The surface in question lies on a thioredoxin from Listeriaceae, where two helices, a pair of strands and their connecting loops come together. It mixes hydrophobic side chains, acidic groups and exposed backbone.

Target: MTSIEIKSLEEFQNHMASEELVYVDFWKDNCPNCKMLDLSFQEFNNSAQAEKVKVLKVKLEEMGENFFFEQDIRQTPTLVLYKGGEELTRLNGFIPPNKIEEILEQNA

Starting nanobody: QVQLQESGGGLVQPGGSLRLSCAASGFTSRNIVFGWFRQAPGKEREFVAASSWRTGSTNYADSVKGRFTISTDNAKNTVYLQMNSLNSGDTAVYYCAAINTVLGISTAPERYRYWGQGTQVTVSS

The two are predicted to dock like this:
């Protein structure tokens, strides 16, 4: 899977403008569950489904609290699945690898 | 699950006014675009007006610009369409539509995922 660190609103919107399935990982520093979610994605990357999705890493300390508020992100990590800029689903906290895969199958 | 229900349609004389309401529920974020579309008998659904809830941006079809105003009441989770100076060409079923998107307003009905059931507006002498 392709994983990209997002550093600006413009960059975020450019990736959202395509019709691709995109996971967005809203995370922050000093966040144990964010590290657990990273491990879930490392294991998920071994699956056949991993080539079907792009992952955007959106960091609170980089993008700011106002950006997180506008996306209604109230805790970290929050994982959101988008297609063509449309939010399809979101999950808060730790998400195991099989759930990451299941959500893709449900929205493919 | 986003749900939309229109109300406020009816019979009105030419030059009259109506205010349509769309009760909305089930939003997960402020990244919502609301649209109003209309469909006359034998015609395709056409764009009327839209608003981005996050930014307050609006867009109007040329045929209604200056006569119609889209607005929202966040406390009531309601989207309005104020229709003034109505004429016979405005006769149609009016639909409220929405999409949960980080992108801007679209005039294409296929971009909207959620739709109400419609409310009839009839302009007759």
């Amino acid at each position: 899977m392709t994983s990209i660190e997002i550093k600006s609103l413009e960059e975020f919107q450019n990736h959202m403008a395509s019709e691709e399935l995109v996971y967005v990982d809203f995370w922050k520093d000093n966040c144990p569950n964010c590290k657990m979610l990273d491990l879930s994605f490392q294991e998920f990357n071994n699956s056949a489904q991993a080539e079907k999705v792009k992952v955007l890493k959106v960091k609170l300390e980089e993008m700011g609290e106002n950006f997180f508020f506008e996306q209604d992100i109230r805790q970290t990590p929050t994982l959101v699945l988008y297609k063509g800029g449309e939010e399809l689903t979101r999950l808060n906290g730790f998400i195991p690898p099989n759930k990451i895969e299941e959500i893709l199958e449900q929205n493919a | 699950q986003v749900q939309l229900q229109e109300s406020g349609g009816g019979l009105v004389q030419p030059g009259g006014s109506l205010r349509l309401s769309c009760a909305a529920s089930g939003f997960t974020s402020r990244n919502i675009v609301f649209g109003w579309f209309r469909q006359a008998p034998g015609k395709e659904r056409e764009f009327v007006a839209a608003s981005s809830w996050r930014t307050g941006s609006t867009n109007y079809a040329d045929s209604v610009k200056g006569r119609f105003t889209i607005s929202t009441d966040n406390a009531k989770n309601t989207v309005y369409l104020q229709m003034n100076s109505l004429n016979s060409g405005d006769t149609a079923v009016y639909y409220c539509a929405a999409i949960n998107t980080v992108l801007g307003i679209s005039t294409a009905p296929e971009r909207y995922r959620y739709w109400g059931q419609g409310t009839q507006v009839t302009v007759s002498s």

Residues are numbered sequentially along each chain, not by an antibody scheme. Every structure and binding outcome here is a computed prediction, not a measurement. Each mutant is built on, and compared with, the best design so far, called the template. The first template is the starting nanobody, which has no reliable docked pose.

## Position 102

What happens if Val102 in the binder's CDR3 changes to Ala, dropping two methyl groups?

Result: The mutant scores far above the start and becomes the template. Ala102 nestles against the target's Phe12, Met16 and Tyr82, while its backbone hydrogen-bonds to Gln71 and the Gly85 backbone. The smaller side chain probably lets the loop come close enough to form these bonds.

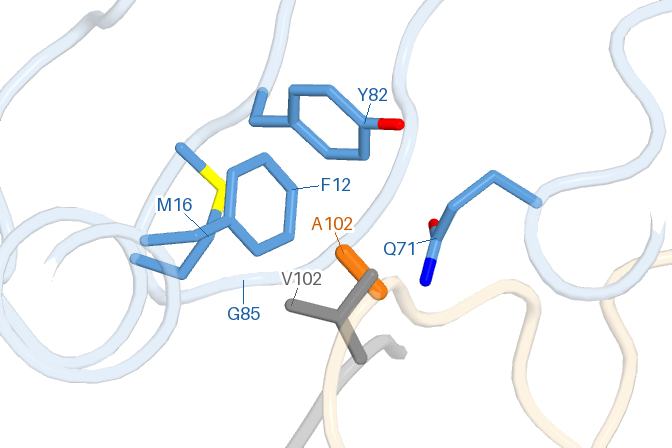
Val102 to Ala by the target's Phe12, Met16, Gln71, Tyr82 and Gly85, with the old side chain gray, the new orange and the target's residues blue. Only one of the repeated predictions is pictured each time, with dashes for its possible hydrogen bonds; some don't hold up in repeat predictions, and the text doesn't count them.

## Positions 31 and 114

Asn31 in CDR1 hydrogen-bonds to the target's Gln71, and Tyr114 in CDR3 grazes its Glu86. What about Asn31 to Phe with Tyr114 to Asn?

Result: Predicted binding is much worse, and the pose becomes uncertain. Phe cannot make Asn's side-chain hydrogen bonds, though either mutation could be responsible.

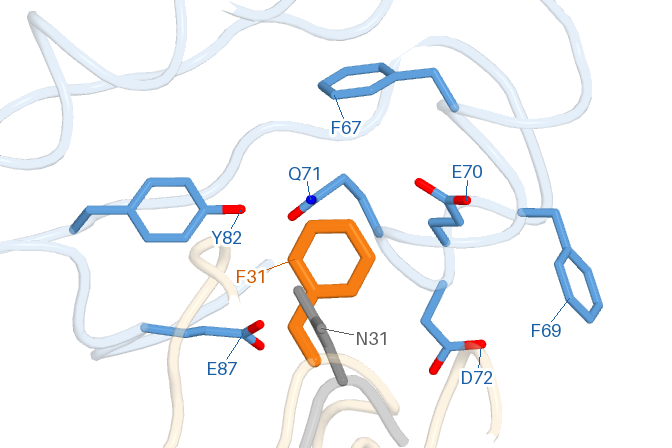
Asn31 to Phe, overlaid on the template's pose near the target's Gln71, Asp72 and Glu87.

## Position 29

Ser29 in CDR1 hydrogen-bonds to the target's Glu87 and rests against its Arg90. How does Ser29 to Thr fare?

Result: It scores below the template. Thr29 still touches Arg90, but the Glu87 bond disappears, as does the bond from the binder's Ala102 to the target's Gln71. In this pose, the added methyl may nudge the binder out of alignment.

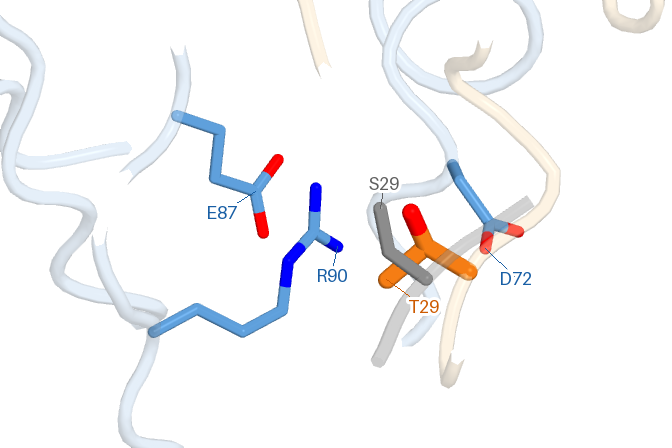
Ser29 to Thr beside the target's Asp72, Glu87 and Arg90.

## Positions 30, 101 and 102

The Arg30 backbone bonds to the target's Asp72, with its positive charge near the target's Arg74. Thr101 bonds to the target's Gly85 backbone, and Ala102 sits against its Met16. What follows from Arg30 to Ser, Thr101 to Ser and Ala102 to Val?

Result: The trio is predicted to destabilize the complex severely, leaving no dependable pose. Val102 is the leading suspect, since the starting design shares both the residue and the problem.

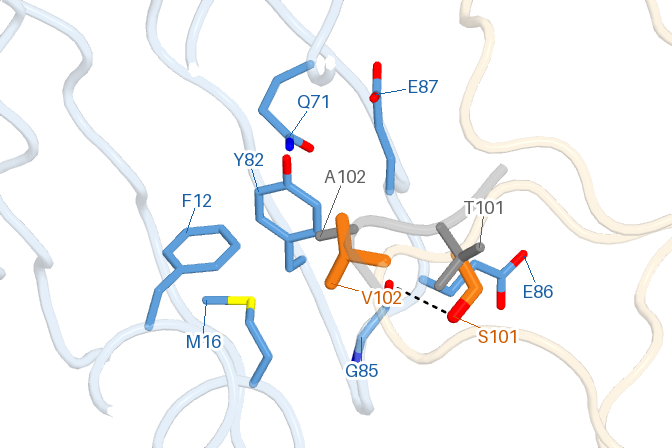
Ala102 to Val and Thr101 to Ser near the target's Met16, Gln71, Tyr82 and Gly85.

## Position 103

Leu103 lies against the target's Met16 and Gly85. What does Leu103 to Phe do?

Result: The mutant falls far below the template, with no settled pose. The rigid ring may not fit while the rest of the loop stays as it is.

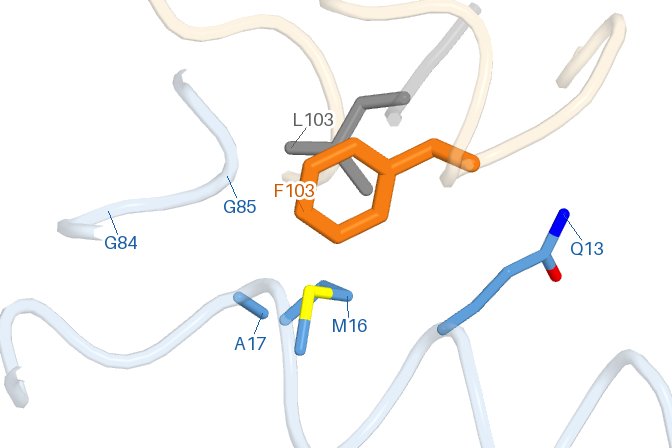
Leu103 to Phe near the target's Gln13, Met16, Ala17 and Gly85.

## Positions 100, 102 and 111

Asn100 pairs backbone to backbone with the target's Glu87, Ala102 touches its Phe12, Met16 and Tyr82, and Arg111 bonds to its Gly84 backbone. How do Asn100 to Thr, Ala102 to Val and Arg111 to Lys combine?

Result: This design is predicted to bind far worse and no longer docks reliably. Val102 may again crowd the site, but the three effects cannot be separated.

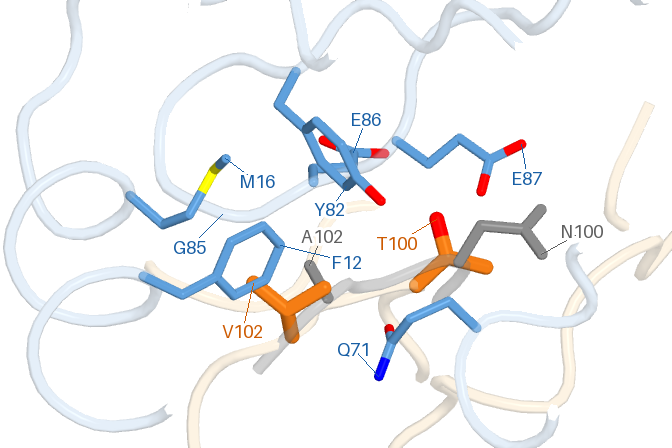
Ala102 to Val and Asn100 to Thr near the target's Met16, Tyr82, Gly85 and Glu87.

## Positions 29 and 102

Ser29 bonds to the target's Glu87, and Ala102 fits against its Phe12 and Met16. What about Ser29 to Gly with Ala102 to Val?

Result: The score drops far below the template's, and the pose is lost. Gly gives up a hydroxyl, and its flexibility apparently does not make up for Val102.

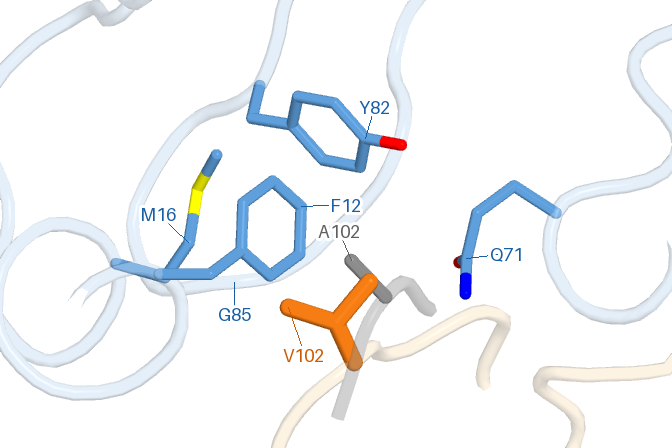
Ala102 to Val among the target's Phe12, Met16, Gln71 and Tyr82.

## Positions 100 and 101

Asn100 and Thr101 hydrogen-bond to the target's backbone at Glu87 and Gly85, respectively. What happens with Asn100 to Met and Thr101 to Lys?

Result: A large destabilization is predicted, with no convincing pose. Met can still offer backbone bonds, but Lys replaces a short hydroxyl with a long charged chain, plausibly a poor match for this close approach.

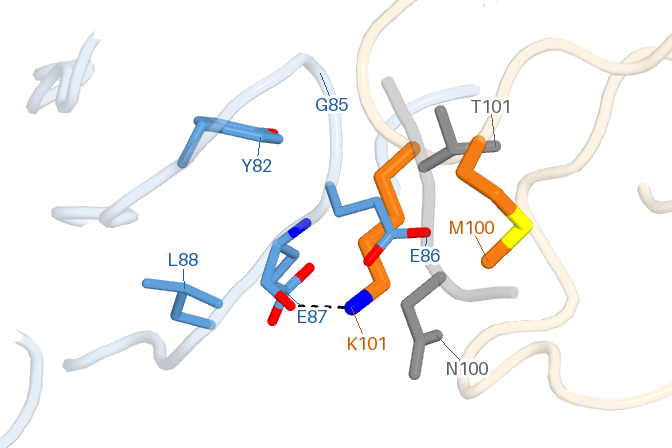
Thr101 to Lys and Asn100 to Met along the target's Gly85, Glu86 and Glu87.

## Positions 100 and 102

Asn100 pairs with the target's Glu87, and the Ala102 backbone with its Gln71 and Gly85. How do Asn100 to Thr and Ala102 to Val fare when the binder keeps Arg111?

Result: They too score far below the template, without a trustworthy pose. Lys111 was therefore not needed for the earlier drop, and Val102 remains the common thread.

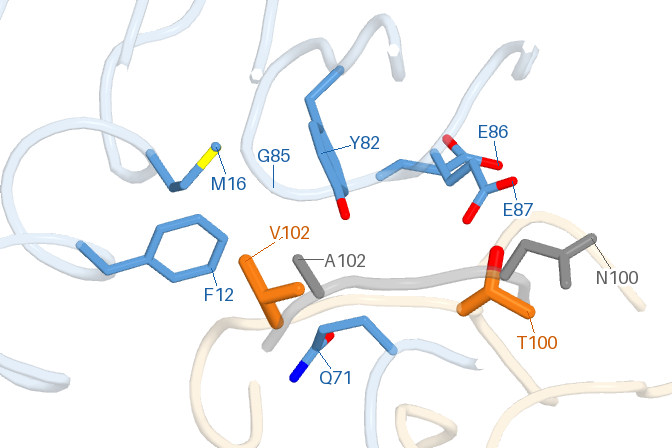
Ala102 to Val and Asn100 to Thr beside the target's Met16, Gln71, Gly85 and Glu87.

## Positions 29, 101 and 113

Ser29 and Thr101 bond to the target's Glu87 and Gly85, while Arg113 forms a salt bridge with its Glu86. What comes of Ser29 to Lys, Thr101 to Val and Arg113 to Tyr?

Result: Much weaker binding is predicted, and docking is uncertain. Val resembles Thr but lacks its hydroxyl, and Tyr cannot form a salt bridge, so several losses may add up.

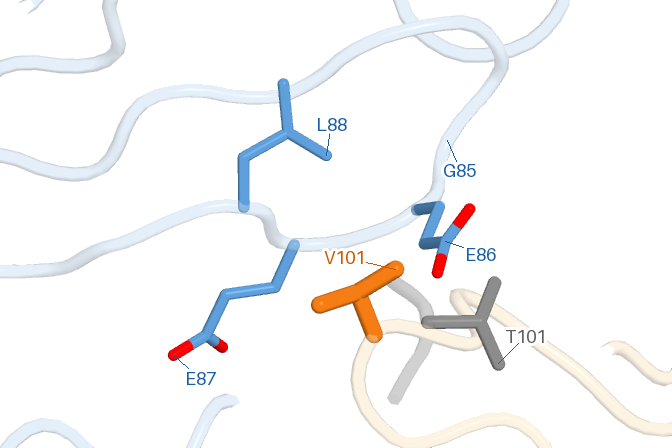
Thr101 to Val, overlaid on the template's pose by the target's Gly85, Glu86 and Glu87.

## Positions 29 and 114

Ser29 contacts the target's Glu87 and Arg90, and Tyr114 brushes its Glu86. What about the charged pair Ser29 to Lys and Tyr114 to Asp?

Result: The pair scores far below the template, and no firm pose emerges. Repulsion could contribute at either site, with Lys near the target's Arg90 and Asp near its Glu86.

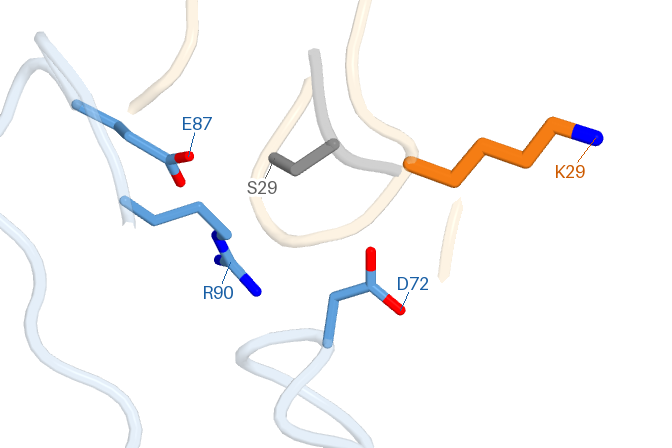
Ser29 to Lys, overlaid on the template's pose near the target's Asp72, Glu87 and Arg90.

## Positions 100 and 103

Asn100 bonds to the target's Glu87 backbone, and Leu103 touches its Met16 and Gly85. What if Asn100 to Trp accompanies Leu103 to Phe?

Result: Together they are predicted to stabilize the complex, and this mutant becomes the template. The binder shifts, laying Trp100 over the target's Gly85 and Glu86. Phe103 covers the target's Gln13, Met16, Ala17 and Gly85, and bonds to Gln13 through its backbone. In CDR1, Ser29 loses its bond and Arg30 leaves the target's Asp72 and Arg74. Since Phe103 alone scored poorly, Trp100 probably favors a pose with room for the ring.

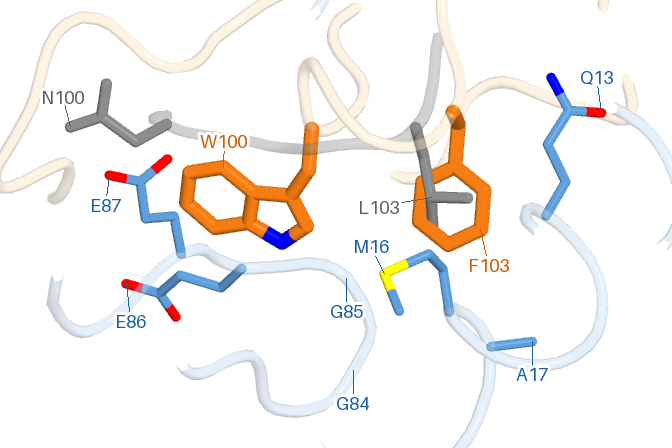
Leu103 to Phe and Asn100 to Trp against the target's Gln13, Met16, Ala17, Gly85 and Glu86.

## Positions 28 and 29

Thr28 now skims the target's Glu86, and Ser29 has no lasting partner. How do Thr28 to Asn and Ser29 to Thr fare?

Result: The mutant is predicted to bind worse. Asn28 makes no stable contact, and Thr29 only grazes the target's Glu87. Such marginal contacts do not explain the drop.

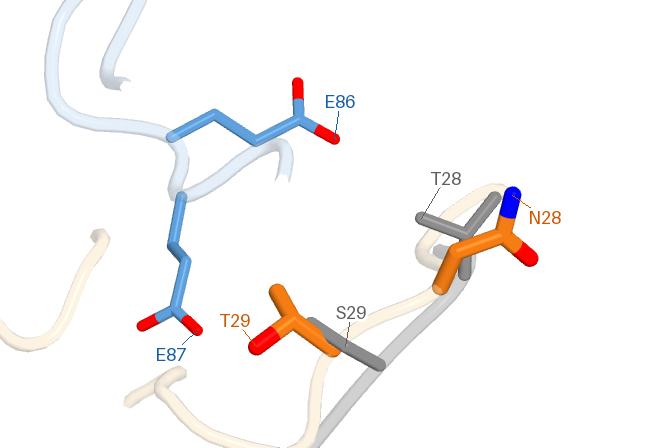
Thr28 to Asn and Ser29 to Thr near the target's Glu86 and Glu87.

## Positions 57, 103 and 113

Ser57 in CDR2 bonds to the target's Glu70, Phe103 covers its Met16 and Ala17, and Arg113 now forms a salt bridge with its Glu19. What follows from Ser57 to Asp, Phe103 to Ile and Arg113 to Thr?

Result: The design scores far below the template, and the binder moves. Asp57 and Thr113 lack steady contacts, while Ile103 just reaches the target's Glu70. Likely causes include acid facing acid, lost ring packing and the missing salt bridge.

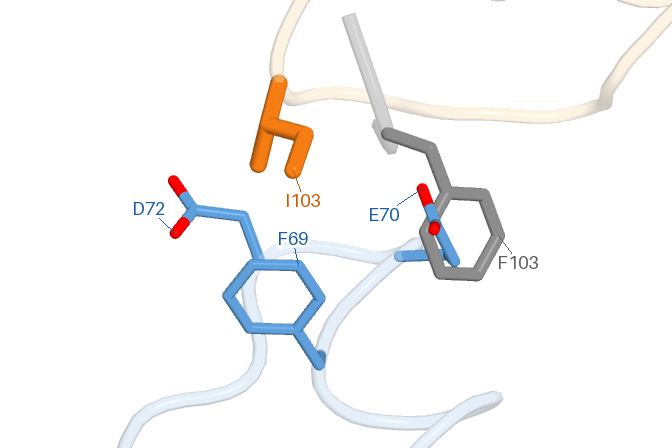
Phe103 to Ile, with the old binder overlaid on the new pose by the target's Phe69, Glu70 and Asp72.

## Positions 29, 33 and 54

Ser29 and Val33 have no steady partners. Arg54 in CDR2 forms a salt bridge with the target's Asp72 but also lies near its Arg90. What do Ser29 to Thr, Val33 to Ile and Arg54 to Val do?

Result: Predicted binding improves, making this the new template. Val54 still rests on the target's Asp72, Thr29 grazes its Glu87, and Ile33 makes no lasting contact. The Ala102 backbone regains its bond to the target's Gln71. Relief from repulsion with Arg90 may outweigh the lost salt bridge, though no mutation is isolated.

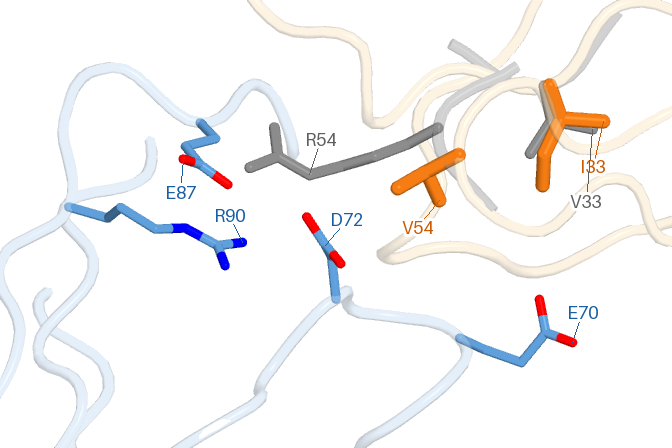
Arg54 to Val and Val33 to Ile, shown with the target's Glu70, Asp72, Glu87 and Arg90.

## Positions 29 and 100

Thr29 lightly touches the target's Glu87, and Trp100 covers its Gly85 and Glu86. What about Thr29 to Ser with Trp100 to Leu?

Result: The mutations are predicted to destabilize the complex greatly. The binder shifts and recovers earlier contacts, with Ser29 and the Leu100 backbone both bonding to the target's Glu87. However, Thr101 loses its backbone bond to the target's Gln71, and Ala102 its packing on Gly85. This fits the idea that Trp100 supports the pose Phe103 needs.

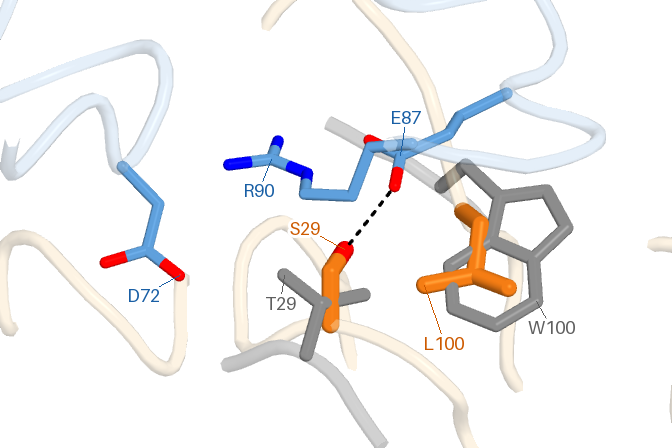
Trp100 to Leu and Thr29 to Ser, with the old binder overlaid on the new pose near the target's Asp72, Glu87 and Arg90.

## What this target wants

The best design carries Ser29 to Thr, Val33 to Ile, Arg54 to Val, Asn100 to Trp, Val102 to Ala and Leu103 to Phe. It scores far above the start, with a confidently modelled interface.

Best design: QVQLQESGGGLVQPGGSLRLSCAASGFTTRNIIFGWFRQAPGKEREFVAASSWVTGSTNYADSVKGRFTISTDNAKNTVYLQMNSLNSGDTAVYYCAAIWTAFGISTAPERYRYWGQGTQVTVSS

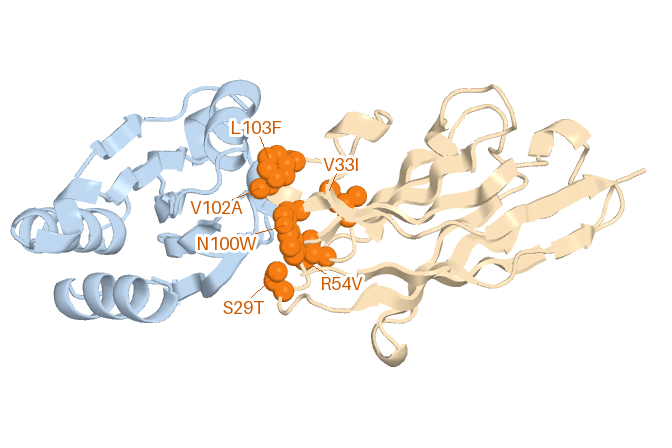
The final complex, with the target pale blue, the binder pale orange and side chains that differ from the start as orange spheres.

The predictions favor an interface centered on binder positions 100 to 103. A small Ala102 sits against the target's Met16 and Gly85, and both it and Thr101 hydrogen-bond to the target's Gln71. Aromatics flank them as a pair, with Trp100 over the target's Gly85 and Glu86, and Phe103 over its Met16, Ala17, Gly84 and Gly85.

Around this core, the binder's Asn31, Ser57, Arg111 and Arg113 offer polar partners to the target's Glu87, Glu70, Gln13 and Glu19, respectively. Uncharged Val54 and Thr55 rest against its Asp72, Phe69 and Glu70. Most of these positions were never varied alone, so their preferences are tentative.

The predictions argue against Val at binder position 102 and against Phe103 without Trp100. Less firmly, they disfavor replacing Thr101 or Arg113, or placing a charge beside a like charge on the target.